Designing a nanobody against a GYD domain protein

The target was a protein of the GYD domain superfamily from an unclassified member of the Chloroflexota, and the sequence used may represent a single domain of it.

Target sequence: MAIYILLGTLTDEGAENLRVNPDWIGELNRDLEVMGVKMLSQYAVLGPYDIVSLIEAPDNKSVIRVSTELTLRGSLKITTLPAMPIEEYLATLR

The site was mostly helical. It combined acidic residues (Glu13, Glu16, Glu27, Asp31, Glu69) with basic ones (Arg65, Arg73), the amides of Asn17 and Asn21, and the nonpolar side chains of Val20, Trp24, Val34, Met35 and Leu72. The binder was a nanobody of 114 residues, numbered here sequentially along the chain rather than by an antibody scheme.

Starting nanobody: QVQLVESGGGLVQAGGSLRLSCAASGSTFRIYSMGWYRQAPGKQRELVAAILISGFLYYADSVKGRFTLSRDNAKNTVYLQMNSLKPEDTAVYYCNVRTRRSYWGQGTQVTVSS

Predicted structure:
């Protein structure tokens, strides 16, 4: 299992989906979990992105599958950052 | 509004088969997923099988190899073929269709006698 940060931007359709059904994001998250990823935390943010999600996934293939699903839904545009906990990074320096 | 028409439940002996169907009509929005949940008396509703817009198929471990979900996109219909049925499969089965909103069928009883 590895950590990924998903930097999401709502499309016009995605913003409208949330306006009409605020529970929509939770429904999306459950579908992503069915695909084998774990939602660790999720934030609505200010700036160039709208929703930032911290996930755990077994491999890049699983994250690509999630990205394909989101693209076909047309609600979020995702930039993916493979990541590790800061403590783990610091350990590599010792 | 999305309307769901479910069919195919009933009583069957262990080892038998049933086929559930669920047709979705009236959606003007993209369908993100279609699938089936079940709820046995005294238990929480559990996801049995789902097909996502990308075609990704999910099956609960308890039904893998025995149940097959398929989708007819032209009809917005999903079928759950349930083979090698066991008494533990006894439950009310609910169709679930998700667009920007989530829609649930009325439920159909499946009873598997030993």
């Amino acid at each position: 299992m590895a950590i990924y940060i998903l930097l999401g931007t709502l499309t016009d359709e995605g913003a409208e989906n949330l306006r009409v059904n605020p529970d929509w994001i939770g429904e999306l998250n459950r579908d992503l979990e069915v695909m084998g990823v774990k939602m660790l935390s999720q934030y609505a943010v200010l700036g160039p992105y709208d929703i930032v999600s911290l996930i755990e996934a077994p491999d890049n293939k699983s994250v690509i599958r999630v990205s394909t699903e989101l693209t076909l839904r047309g609600s979020l545009k995702i930039t993916t950052l493979p990541a590790m906990p800061i403590e783990e990074y610091l350990a590599t320096l010792r | 509004q999305v309307q769901l028409v479910e069919s195919g439940g009933g009583l069957v002996q262990a080892g038998g088969s049933l086929r559930l169907s669920c047709a979705a009509s009236g959606s003007t929005f993209r369908i993100y997923s279609m699938g089936w949940y079940r709820q046995a008396p005294g238990k929480q509703r559990e996801l049995v099988a789902a097909i996502l817009i990308s075609g990704f198929l999910y099956y609960a471990d308890s039904v893998k190899g025995r149940f097959t979900l398929s989708r007819d996109n032209a009809k917005n219909t999903v079928y759950l073929q349930m083979n090698s049925l066991k008494p533990e499969d006894t439950a009310v089965y609910y169709c679930n269709v998700r667009t920007r909103r989530s829609y649930w069928g009325q439920g159909t009883q499946v009873t598997v006698s030993s």

All structures were computed, as was every verdict on whether binding grew stronger, weakened or held steady; nothing was measured.

In the starting model, Arg30 and Tyr32 of the nanobody's CDR1 loop lay near target Glu13 and Arg73. CDR2 covered the target surface around Val34, Met35 and Glu69. In CDR3, Arg98 paired with target Asp31, while Arg100 and Arg101 reached toward target Val20. Each variant was made from the working design, the best so far, and compared with it.

The T99G substitution in CDR3 raised predicted affinity. Thr99 had made no steady contact with the target, and the glycine only grazed target Trp24 and Glu27. Elsewhere, the nanobody's Phe56 gained contact with target Val34. Since glycine has no side chain to offer, the benefit was probably indirect, with the loss of a branched residue letting the loop settle more comfortably. This variant became the working design.

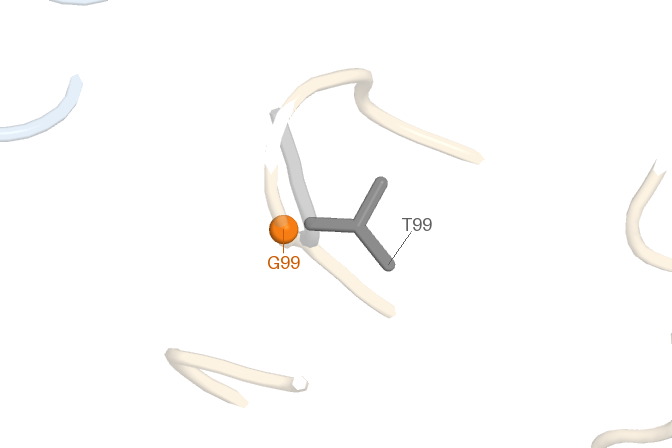
T99G, with no target residue near enough to be drawn; in the close-ups the old side chain is gray, the new one orange and target residues blue. Only one of the repeated predictions is pictured each time, with dashes for its possible hydrogen bonds; a bond that most other predictions lack is treated as absent in the text.

With Y32D in CDR1, predicted affinity was about the same. The tyrosine had hydrogen-bonded to target Glu13 and Asn17 and rested against Trp24 and Arg73, whereas the aspartate kept only the Arg73 contact. The salt bridge to target Glu13 also passed from the nanobody's Arg30 to its Arg100. The tyrosine's interactions thus seemed dispensable, perhaps because an acid suits the neighborhood of an arginine. The substitution was not kept.

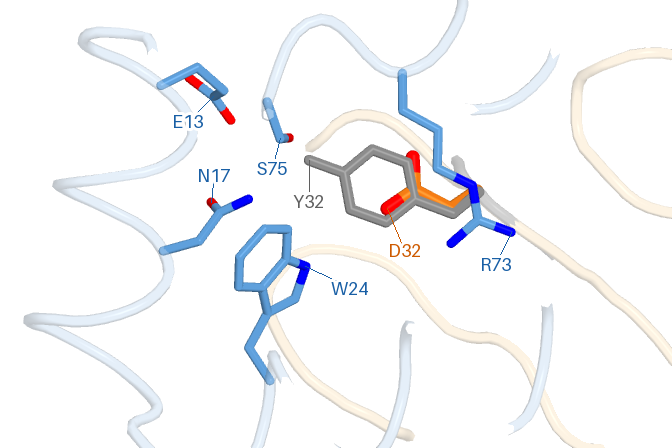
Y32D with target Glu13, Asn17, Trp24, Arg73 and Ser75.

Predicted affinity rose with L52F in CDR2. The leucine had touched target Asp31, Met35 and Glu69, and the phenylalanine kept these contacts while extending to Val34. The larger ring probably covered the nonpolar patch of Val34 and Met35 more fully, outweighing the loss of a hydrogen bond between the nanobody's Tyr32 and target Glu13. The working design now carried T99G/L52F.

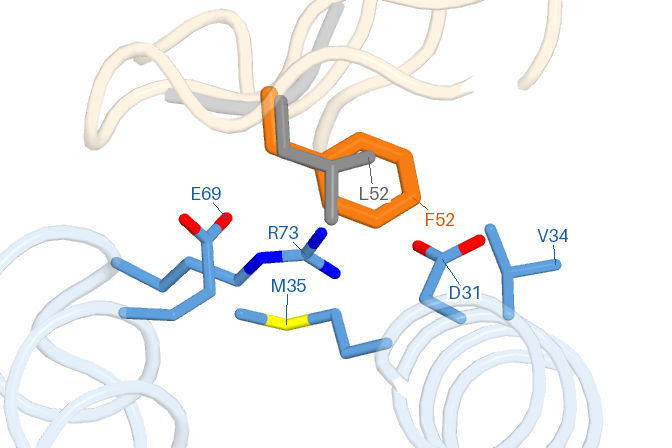
L52F with target Asp31, Val34, Met35, Glu69 and Arg73.

S102T in CDR3 left predicted affinity essentially unchanged. Serine and threonine alike merely brushed target Glu27, so the added methyl group apparently had little to engage. Ser102 was retained.

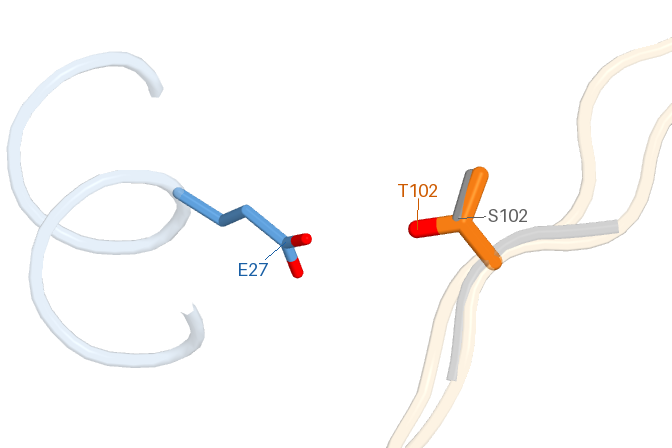
S102T with target Glu27.

When F56E was introduced in CDR2, predicted affinity fell. The phenylalanine had lain against target Val34, Met35 and Arg65. The glutamate formed a salt bridge with Arg65 but gave up the nonpolar contacts, and other contacts shifted, including the loss of the bridge from the nanobody's Arg30 to target Glu13. An exposed ion pair is often a poor trade for buried nonpolar surface, because both charges are already well solvated by water. Phe56 stayed.

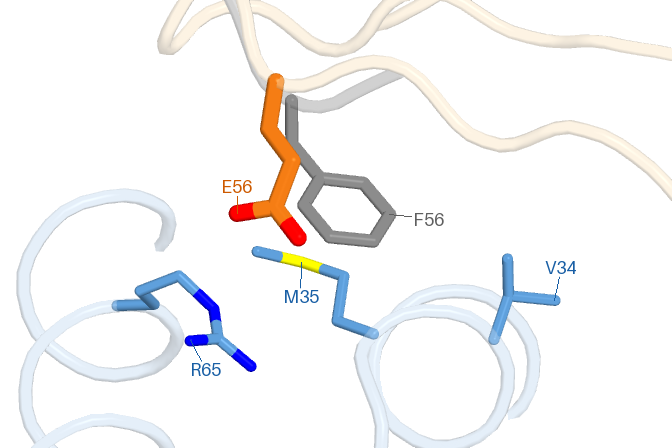
F56E with target Val34, Met35 and Arg65.

The combination Y32D/F52L/G99A lowered predicted affinity. Asp32 formed a salt bridge and a backbone hydrogen bond with target Arg73, but lacked the tyrosine's contacts with Asn17, Trp24 and Ser75. Leu52 no longer reached target Val34, and Ala99 only skimmed Trp24. The return to leucine undid an earlier gain and was a plausible cause, although this variant could not separate the three effects. It was set aside.

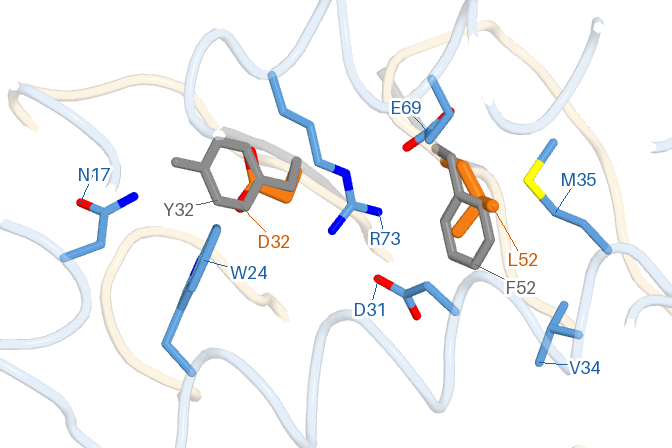
F52L and Y32D with target residues including Trp24, Val34, Met35 and Arg73.

I53T in CDR2 made no appreciable difference to predicted affinity. Like isoleucine, threonine touched target Leu72 and made a backbone hydrogen bond to Glu69, and its hydroxyl added a further bond to Glu69. That bond may only have repaid the cost of taking the hydroxyl out of water. The working design kept Ile53.

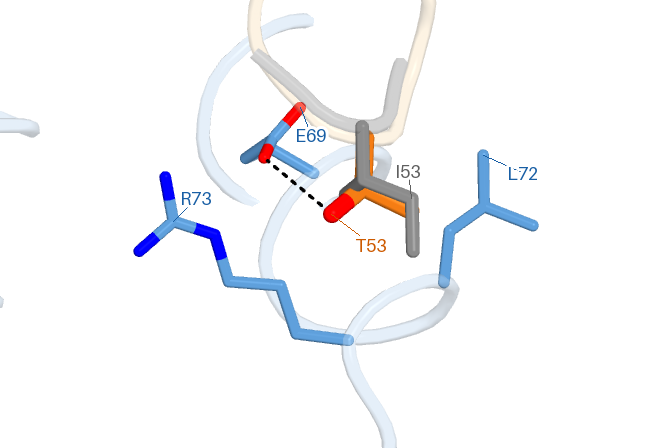
I53T with target Glu69, Leu72 and Arg73.

Predicted affinity fell sharply with Y58I in CDR2. Both the old and the new side chain contacted target Val34. Elsewhere, the nanobody's Arg30 lost its packing against target Arg73, and Tyr32 regained its bond to target Glu13. These small shifts did not explain so large a loss, though the branched isoleucine may have fitted poorly in this position. The variant was discarded.

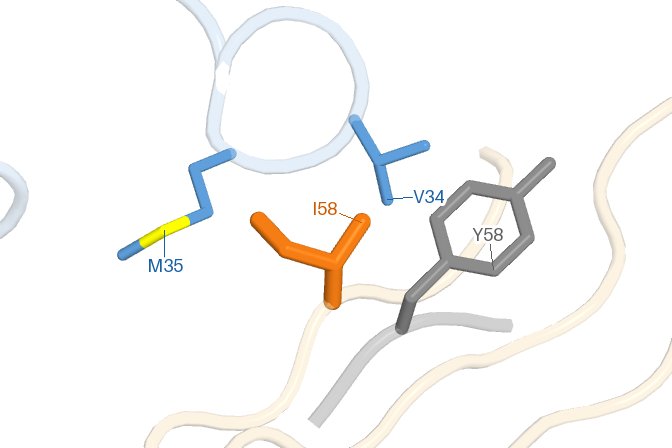
Y58I with target Val34 and Met35.

I53S/S54P/F56R, all in CDR2, caused a large fall in predicted affinity. Ile53 and Ser54 had hydrogen-bonded to target Glu69, and Phe56 had covered Val34 and Met35. The variant could not be placed reliably on the target, so its contacts were unknown. Proline lacks a backbone NH to donate, and an arginine at 56 might be repelled by target Arg65, but no single substitution could be blamed. None was kept.

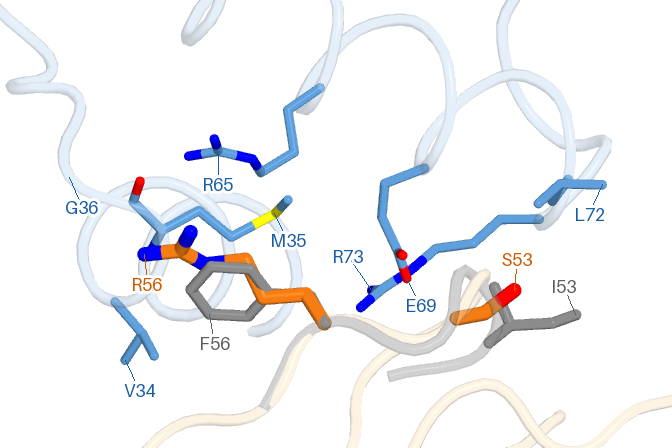
F56R and I53S, with the variant laid onto the earlier design's pose, near target Val34, Met35, Arg65, Glu69 and Leu72.

For S54H, predicted affinity dropped steeply. Serine had bonded to target Glu69 through both backbone and side chain. Histidine preserved these bonds and added contacts with target Met35 and Arg65, while the nanobody's Phe52 lost touch with Glu69. The bulkier ring may have crowded a snug part of the interface, a reminder that more contacts need not mean a better fit. Ser54 remained.

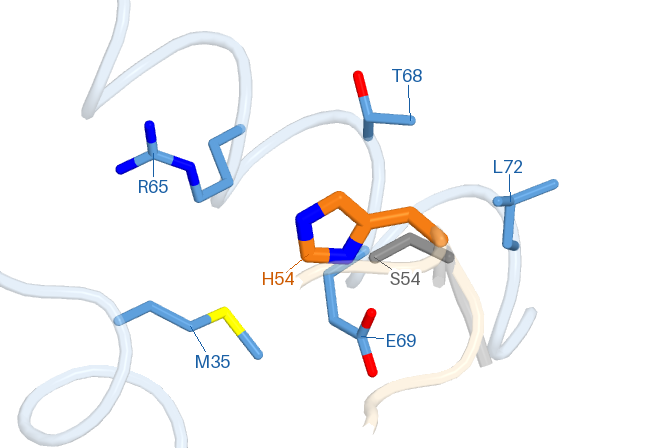
S54H with target Met35, Arg65, Thr68, Glu69 and Leu72.

F52L/R98E/R101G also brought a large fall in predicted affinity. Arg98 had formed a salt bridge with target Asp31, whereas Glu98 put a negative charge close to both Asp31 and Glu27. Leu52 again fell short of target Val34, and Gly101, like the arginine before it, made only glancing contact. Charge repulsion and poorer packing probably both contributed, in shares that could not be resolved. The working design was unchanged.

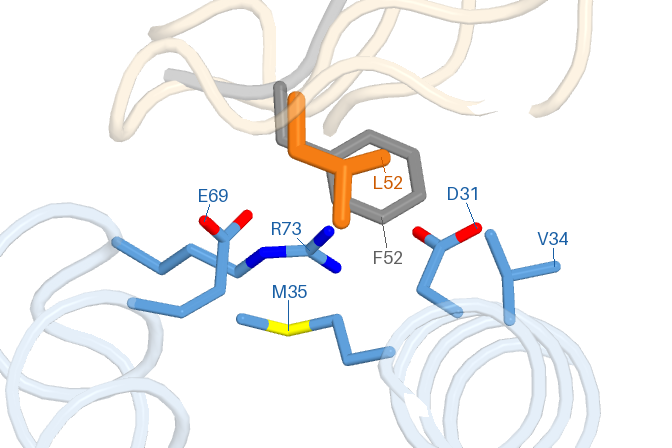
F52L with target Asp31, Val34, Met35, Glu69 and Arg73.

Predicted affinity held steady with R100Q in CDR3. Glutamine reproduced the arginine's hydrogen bond to target Asn17, its backbone bond to Asn21 and its packing against Asn17 and Val20, losing only the contact with Glu16. This suggested that the position needed a long polar side chain more than a positive charge. Arg100 was left in place.

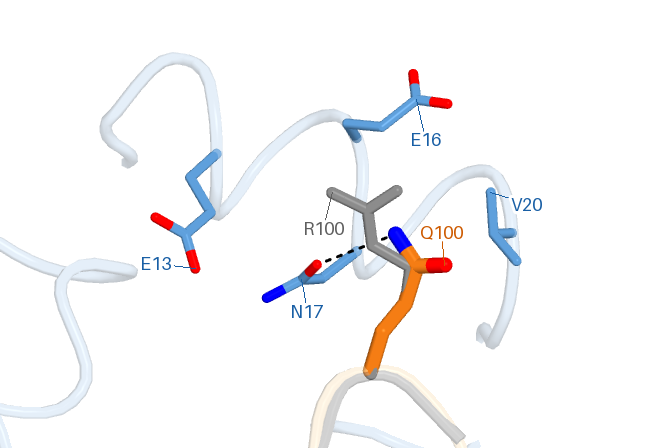
R100Q with target Glu13, Glu16, Asn17 and Val20.

Y58G left predicted affinity much as it was. The tyrosine's packing against target Val34 dwindled to a faint touch, and the nanobody's Tyr32 regained its bond to target Glu13. Since the ring could be removed at no evident cost, the earlier loss with isoleucine more likely reflected something unfavorable about that residue than a need for tyrosine. The working design kept Tyr58.

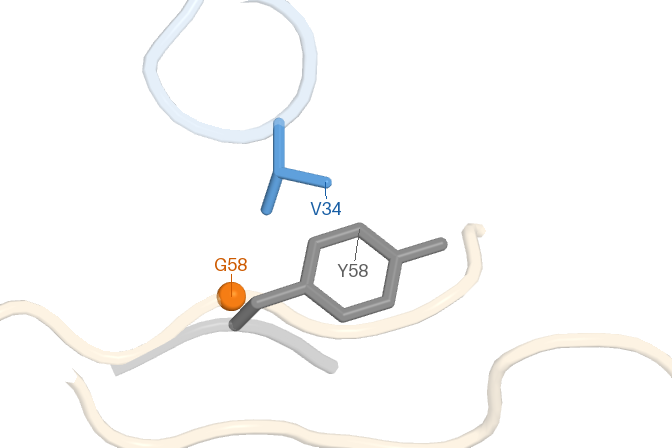
Y58G with target Val34.

With Y32D/R98K/R101F, predicted affinity rose. Arg98 had paired only with target Asp31, but Lys98 bridged to both Asp31 and Glu27. Phe101 lay against target Val20 and Asn21, which the arginine had scarcely reached. Asp32 kept only the contact with target Arg73, and the nanobody's framework residue Leu47 came against target Val34. Because Y32D alone had been neutral in an earlier background, the improved charge pairing and new aromatic packing were the likelier sources of the gain, though neither was tested separately. All three substitutions entered the working design.

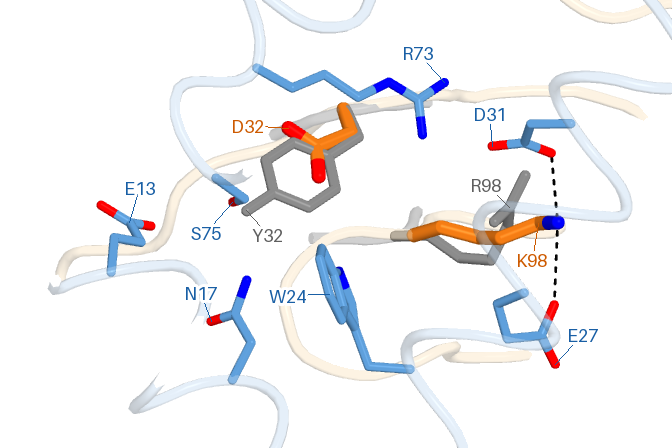
Y32D and R98K with target residues including Trp24, Glu27, Asp31 and Arg73.

Predicted affinity fell a long way with I53P/S54A/F56L. The original CDR2 residues had bonded to target Glu69 and contacted Val34, Met35, Arg65 and Leu72; for the variant, modelling gave no dependable binding position. Proline removed the backbone NH at 53, alanine the hydroxyl at 54 and leucine the ring at 56, and any of these could have mattered. The variant was not carried forward.

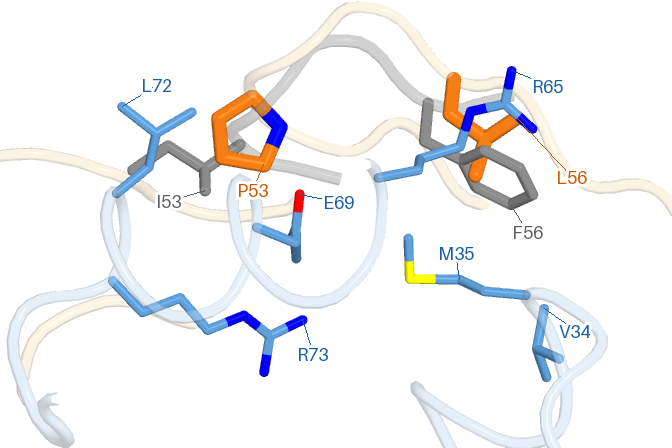
F56L and I53P with target Val34, Met35, Arg65, Glu69, Leu72 and Arg73.

G99A had no clear effect on predicted affinity. Alanine, like glycine, just grazed target Trp24. The nanobody's Lys98 gained packing against target Asp31, while Arg100 lost its contact with target Glu16. Taken with the gain on removing threonine, this suggested that smallness mattered more at 99 than the special flexibility of glycine. Gly99 was retained.

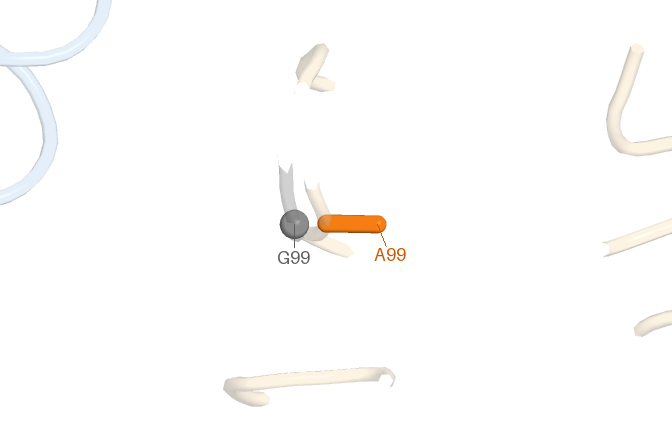
G99A, with no target residue close enough to be drawn.

The best design overall carried Y32D/L52F/R98K/T99G/R101F. Its predicted affinity was far higher than that of the starting nanobody, and its interface was modelled with confidence.

Final nanobody: QVQLVESGGGLVQAGGSLRLSCAASGSTFRIDSMGWYRQAPGKQRELVAAIFISGFLYYADSVKGRFTLSRDNAKNTVYLQMNSLKPEDTAVYYCNVKGRFSYWGQGTQVTVSS

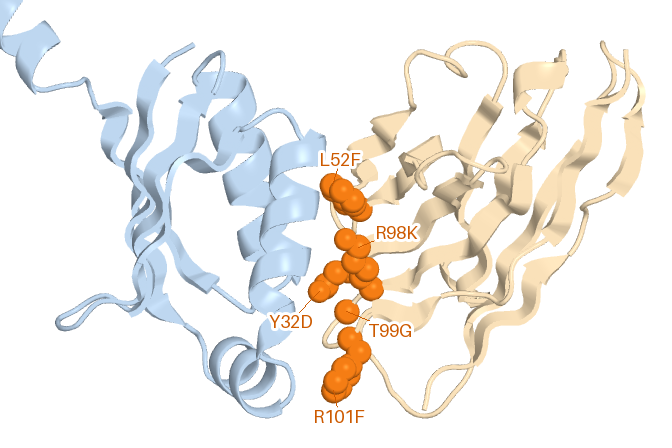
The whole final complex, with the target in pale blue, the nanobody in pale orange and the side chains that differ from the start as orange spheres.

For this target, the predictions favored an interface centered on CDR2, with phenylalanines at binder positions 52 and 56 covering target Val34 and Met35. Between them, isoleucine or threonine at 53 and a small serine at 54 held target Glu69 through hydrogen bonds. In CDR3 they favored a positive residue at 98 facing target Glu27 and Asp31, glycine or alanine at 99, and arginine or glutamine at 100 beside target Asn17 and Val20. Lysine at 98 and phenylalanine at 101, against target Val20 and Asn21, were supported only as part of a combined change. Binder positions 32 and 102 tolerated the substitutions tried.

The predictions argued against glutamate at binder position 56, the bulk of histidine at 54, and isoleucine at 58, even though glycine was accepted there. They also disfavored the combinations that restored leucine at 52, placed an acid at 98, or rewrote positions 53, 54 and 56 together with a proline among them.